# Designing a minibinder against a Moraxella DUF2262 domain-containing protein

The target is a DUF2262 domain-containing protein from Moraxella.

Target sequence: MLNLFEPLEGYIGMNTHEYHNEFTGENWFAFKLTDDNQYEFLGNEGYFERSAIHDHKQMFGDWWFDEERKHVQECKDDYQKAQELFAKTNKLANIHSSDDEEIVQNDWLDEMGGDLSEQGGNWASPTYTPKAIDLKWQQDKLNITCQGKPLYFIAGVPAYHYGCSGADWIVLLYEPIDKIVVFTFDWS

Starting binder sequence: MEKVFAYNDEDGRAHEAKAFRNGDKYTLIVSALDPDKFSEEELEKIKDVIKLSMMQIYFDYVYR

All structures and binding outcomes described here are computed, not measured.

## The binder helix

The first design changes Leu43 to Phe and Leu52 to Gly in the binder's helix, and predicted binding is reduced. Leu43 only grazes target Met112, whereas Leu52 rests against target Phe86 and Leu92. Glycine removes that side chain and tends to destabilize helices, a plausible cause, although the substitutions cannot be separated and the calculation finds no reliable pose. The starting binder remains the running best.

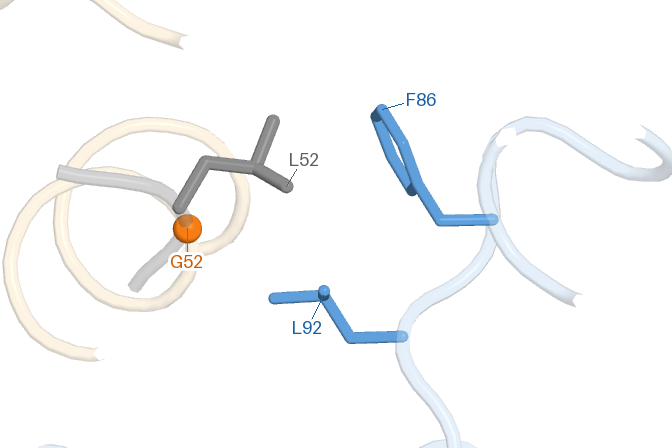
Leu52 to Gly beside target Phe86 and Leu92, with the old side chain in gray, the new in orange and target residues in blue. The close-ups each come from a single predicted structure, whose polar contacts are dashed; the text counts only contacts that most of the models share.

Changing Ile46 to Asp, early in the helix, gives a poorer predicted binder and is discarded. The isoleucine lies against target Met112. No dependable placement emerges for the variant, but a carboxylate is probably a poor partner for that nonpolar side chain.

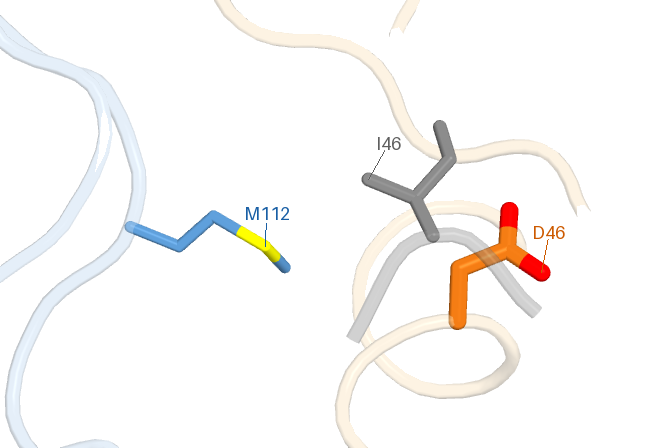
Ile46 to Asp beside target Met112.

Further along the helix, Ile57 to Leu leaves predicted binding essentially unchanged. Both isomers contact target Phe31, Tyr39 and Phe183, suggesting that this aromatic patch accepts either shape. The running best retains isoleucine.

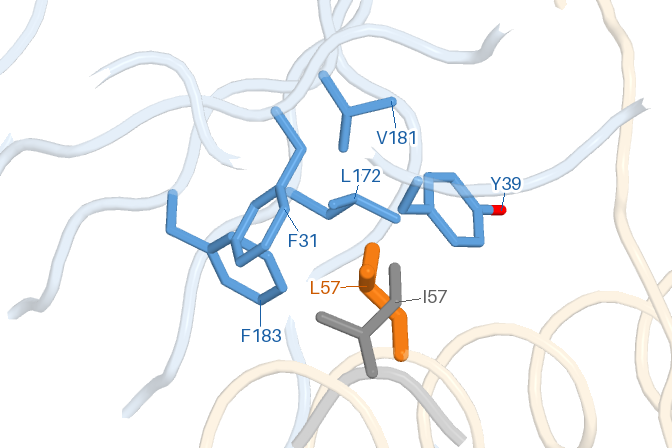
Ile57 to Leu near target Phe31, Tyr39 and Phe183.

The next design combines Tyr26 to Ile, Ser53 to Thr and Val62 to His, and is disfavored by the calculation. In the running best, Tyr26 on the third strand meets target Phe86, while on the helix Ser53 brushes target Tyr39 and Val62 sits among target Leu2, Phe29 and Phe48. A larger, more polar histidine may suit those last three poorly, but with several changes and an uncertain pose the cause is unresolved. None is kept.

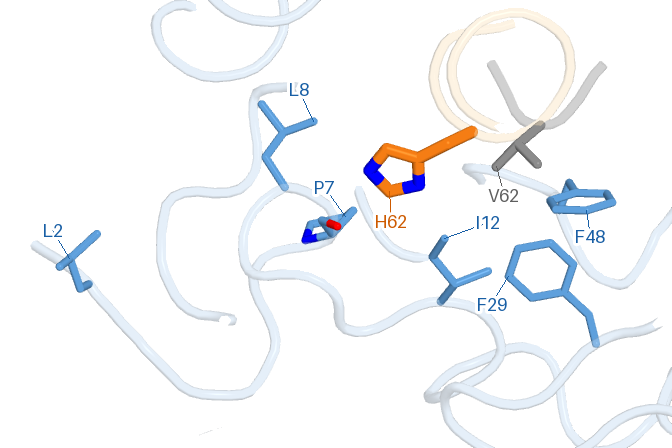
Val62 to His near target Leu2, Phe29 and Phe48.

## The third strand and its neighbours

With Thr27 to Val on the third strand, Ala32 to Glu in the following loop and Tyr58 to Phe on the helix, predicted binding is improved. Valine gives up threonine's hydrogen bond to the backbone of target Asn37 and makes only light contacts. Glu32, like the alanine, lies against target Tyr152. Phe58 keeps target Ile170 but exchanges target Tyr162, Cys164 and Phe185 for Phe29 and Phe183. Shedding a hydroxyl may suit these nonpolar surroundings, though no single substitution can be credited. All three enter the running best.

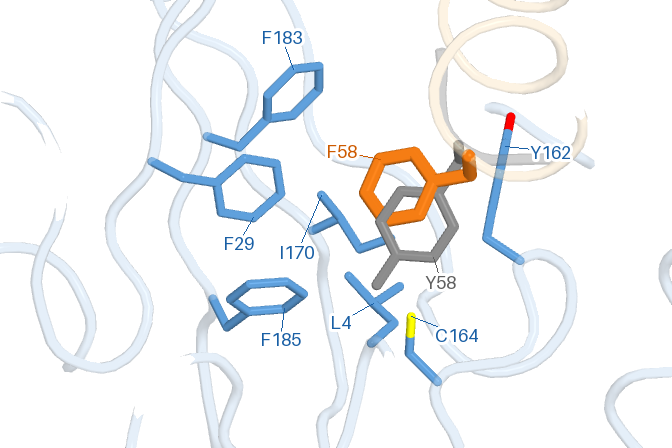
Tyr58 to Phe among target Phe29, Tyr162, Ile170, Phe183 and Phe185.

Asp48 to Gly, in the helix, is predicted to be harmful and is dropped. The aspartate leans on target Leu92, which glycine scarcely reaches. Binder Tyr26 recovers a contact with target Phe86, but the lost packing and a more flexible helix probably outweigh it.

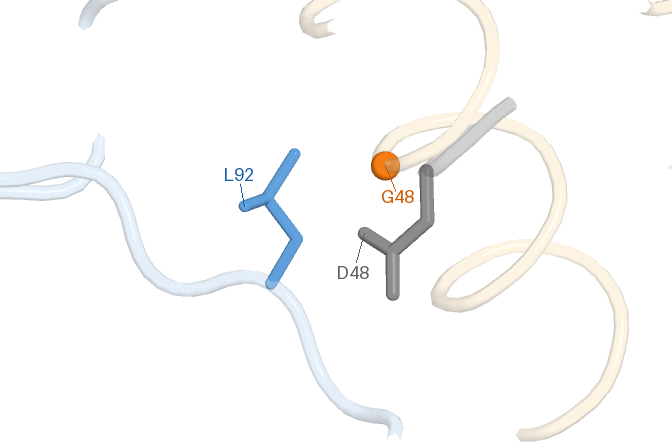
Asp48 to Gly beside target Leu92.

A design pairing Glu32 to Asp with Leu52 to Arg is predicted to bind more weakly, and the running best stands. The shorter acid still contacts target Tyr152. Arginine keeps target Phe86 but loses Leu92, as does binder Asp48. This hints that position 52 prefers a nonpolar side chain, although neither of its replacements is tested alone.

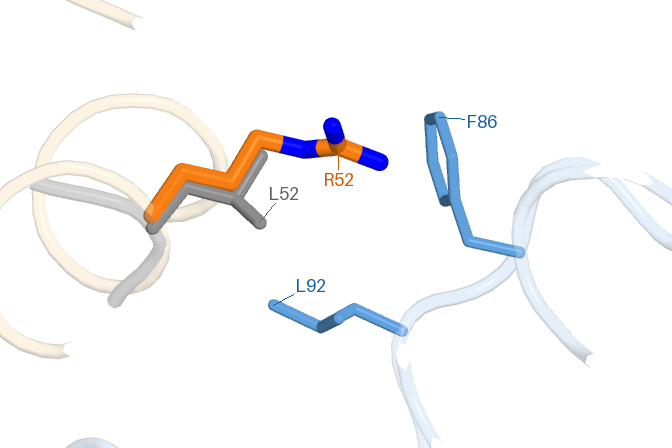
Leu52 to Arg beside target Phe86 and Leu92.

Ile29 to Asp on the strand, together with Lys51 to Asn on the helix, yields a better predicted binder. Where isoleucine hardly reaches target Leu33, aspartate contacts it, hydrogen-bonds to target Tyr174 and forms a salt bridge with target Lys179. Asn51 preserves the lysine's contacts with target Leu92, Trp108 and Leu109 and adds a hydrogen bond to target Tyr162. Both supply polar partners, so either or both may be responsible, and both are carried forward.

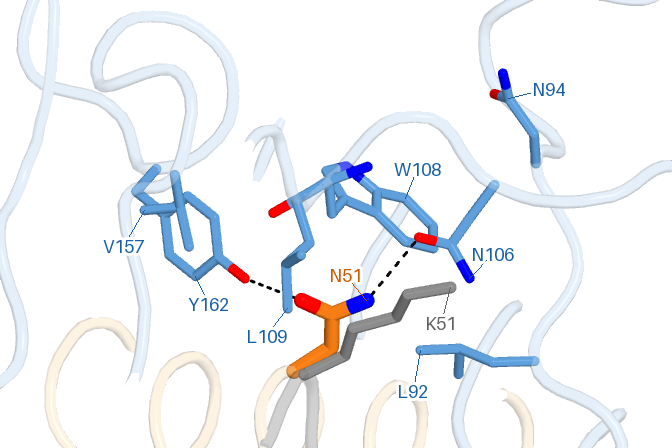
Lys51 to Asn among target Leu92, Trp108, Leu109 and Tyr162.

When Pro35 to Ala in the loop accompanies Lys47 to Met and Ile57 to Val in the helix, predicted binding is greatly reduced. Alanine loses the proline's hold on target Gly113 and Gly114. Methionine reaches target Met112 but gives up target Leu109 and a hydrogen bond to the backbone of target Asn106. Val57 keeps the same aromatic neighbours, while binder Leu28 loses its backbone hydrogen bond to target Tyr39. The damage may be shared among the substitutions, and all are discarded.

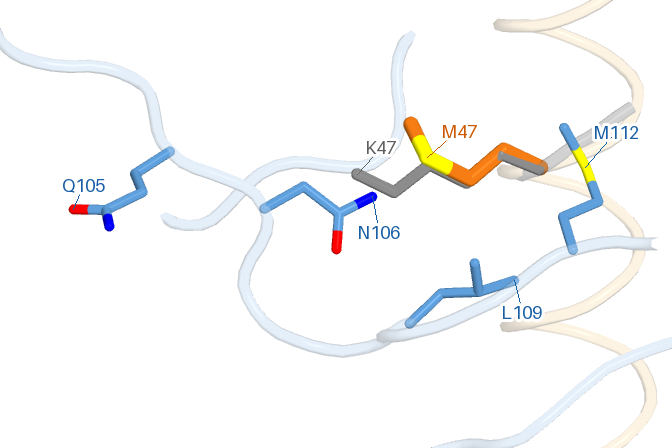
Lys47 to Met near target Asn106, Leu109 and Met112.

Val30 to Ala, at the end of the strand, is favored by the calculation and joins the running best. Valine presses on target Ile154, whereas alanine only skims target Ile154, Tyr174 and Pro176. The contacts do not explain the gain, though a smaller side chain may relieve crowding.

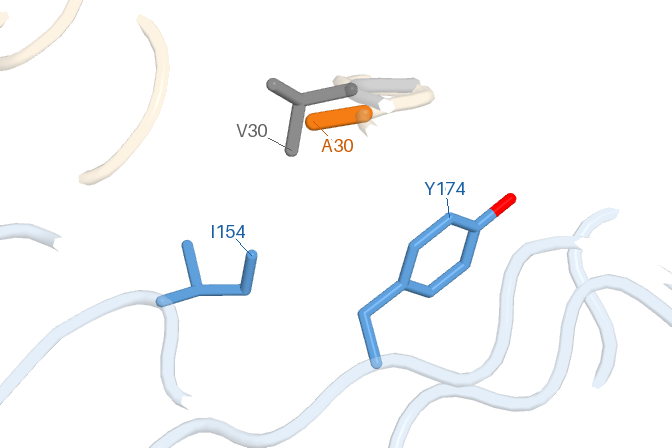
Val30 to Ala beside target Ile154 and Tyr174.

Next door, Asp29 to Val produces a much poorer predicted binder, so aspartate stays. Valine can form neither the salt bridge with target Lys179 nor the hydrogen bond to target Tyr174, and the backbone bond between binder Leu28 and target Tyr39 also disappears. This single substitution suggests that the carboxylate matters in its own right, consistent with the earlier gain on replacing isoleucine.

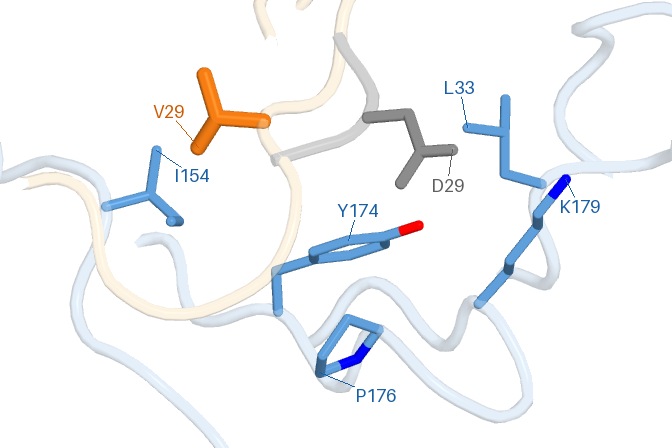
Asp29 to Val near target Leu33, Tyr174 and Lys179.

## The loop and the helix face

Near the helix's C-terminus, Tyr61 to Asn is strongly disfavored by the calculation and is not adopted. Tyrosine nestles among target Phe31, Phe41 and Phe48 and hydrogen-bonds to target Glu45. Asparagine retains only Phe31, and hydrogen bonds from binder Leu28 and Asn51 are lost too. A small amide probably leaves this aromatic pocket underfilled.

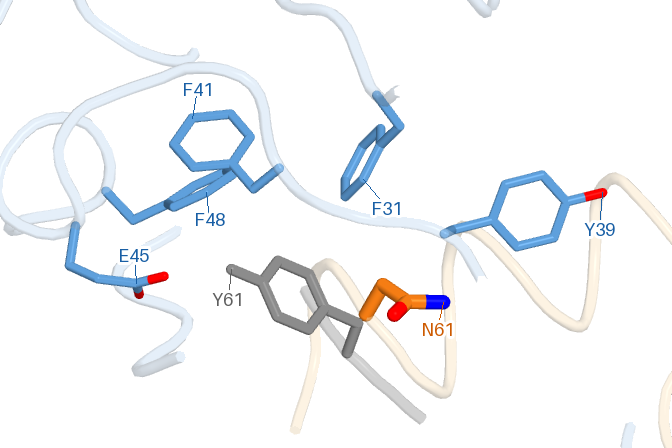
Tyr61 to Asn among target Phe31, Phe41, Glu45 and Phe48.

In the loop, Pro35 to Leu is predicted to be very harmful, leaving the running best as it is. Proline sits against target Gly113, while leucine contacts target Met112 instead. Both designs lacking this proline fare badly, so its ring may hold the loop in a shape that fits the target.

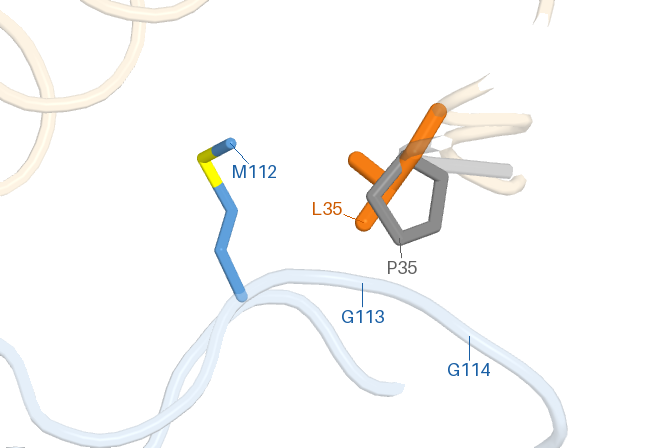
Pro35 to Leu near target Met112, Gly113 and Gly114.

The design with binder Leu33 to Tyr, in the same loop, is predicted to bind far more weakly and is set aside. Tyrosine contacts target Gly113 and Ile154 and hydrogen-bonds to the latter's backbone, but the main-chain bond to target Gly114 is lost. Binder Asp29, Glu32 and Ile50 each lose a contact as well, suggesting that the ring displaces its neighbours.

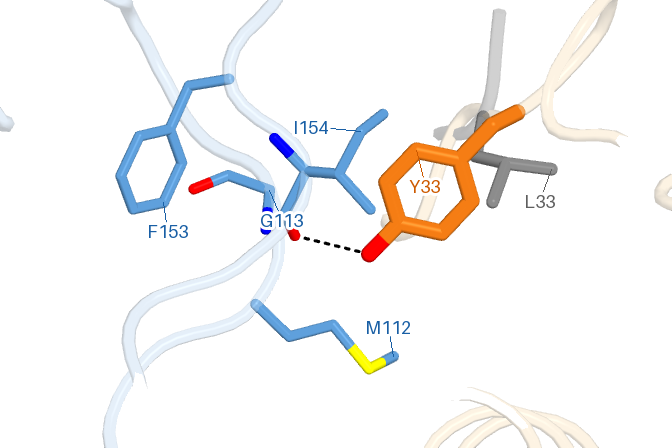
Leu33 to Tyr near target Met112, Gly113 and Ile154, with the old binder laid onto the new pose.

For Ile50 to Trp, midway along the helix, predicted binding is sharply reduced. Isoleucine fits against target Leu109, Met112 and Ile154. Tryptophan leaves Leu109 and extends to target Leu172 and Tyr174, while binder Asp29 loses its hydrogen bond and packing with that tyrosine. The bulky indole appears to intrude on the aspartate's site, and isoleucine is retained.

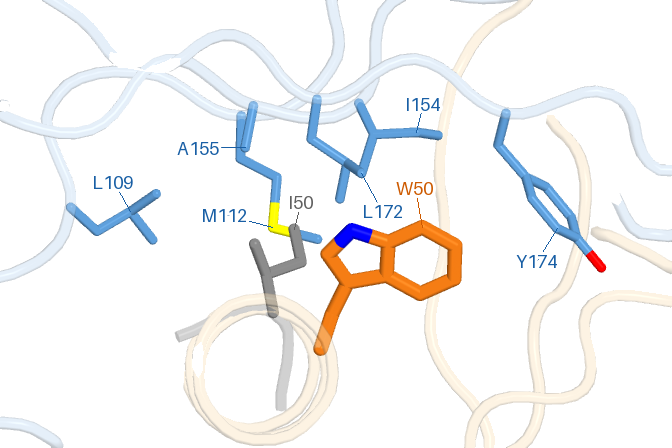
Ile50 to Trp among target Leu109, Met112, Ile154, Leu172 and Tyr174.

Tyr61 to Phe is predicted to be helpful and enters the running best. The ring keeps target Phe31, Phe41 and Phe48 and now lies against target Glu45 without a hydrogen bond. Taken with the asparagine result, this suggests that the pocket needs the ring, whereas the hydroxyl may cost more to desolvate than its bond repays.

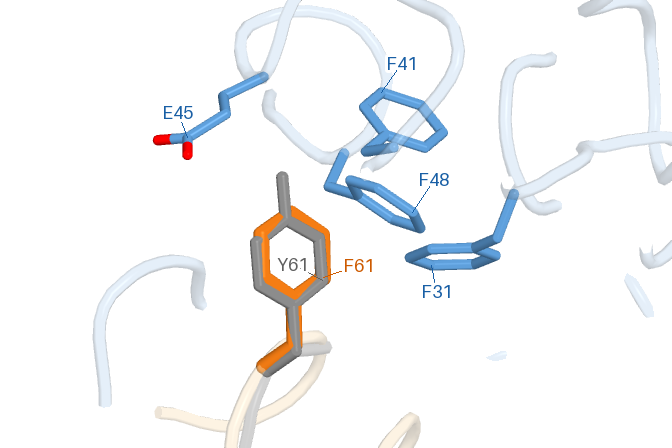
Tyr61 to Phe among target Phe31, Phe41, Glu45 and Phe48.

## What the target wants from a binder

The overall best design carries Val27, Asp29, Ala30, Glu32, Asn51, Phe58 and Phe61. Its interface is modelled with confidence, and it is predicted to bind much more tightly than the starting binder.

Final binder sequence: MEKVFAYNDEDGRAHEAKAFRNGDKYVLDASELDPDKFSEEELEKIKDVINLSMMQIFFDFVYR

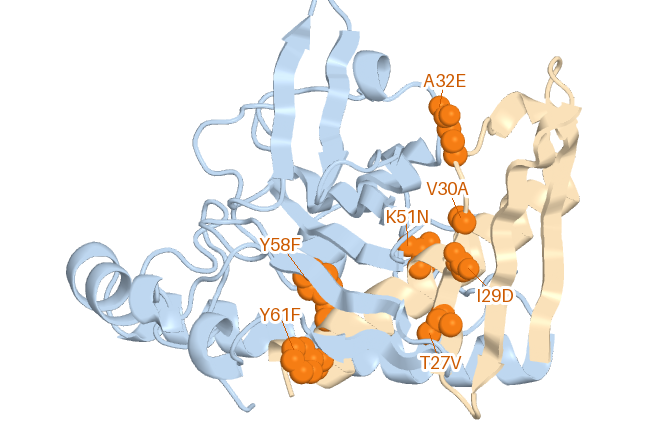
The whole final complex, with the target in pale blue, the binder in pale orange and side chains that differ from the start as orange spheres.

The predictions favor a largely nonpolar helix face. Binder Ile46 and Ile50 cover target Met112, Leu52 meets target Phe86 and Leu92, and isoleucine or leucine at 57 and phenylalanine at 61 engage the aromatic cluster around target Phe31. Binder Met54, Met55 and Phe59 also pack around target Tyr162, but are never varied. Phe58 and Asn51 accompany gains, as do Val27 and Glu32 beyond the helix, though none is tested alone.

Along the strand and loop, the calculations favor aspartate at binder position 29, facing target Tyr174 and Lys179, a small side chain at 30, leucine at 33 and proline at 35. They disfavor aspartate at 46, glycine at 48, bulky aromatics at 33 or 50, and a small polar residue at 61. New contacts appear to be of little value when they disturb the hydrogen bonds that hold the strand and loop against the target.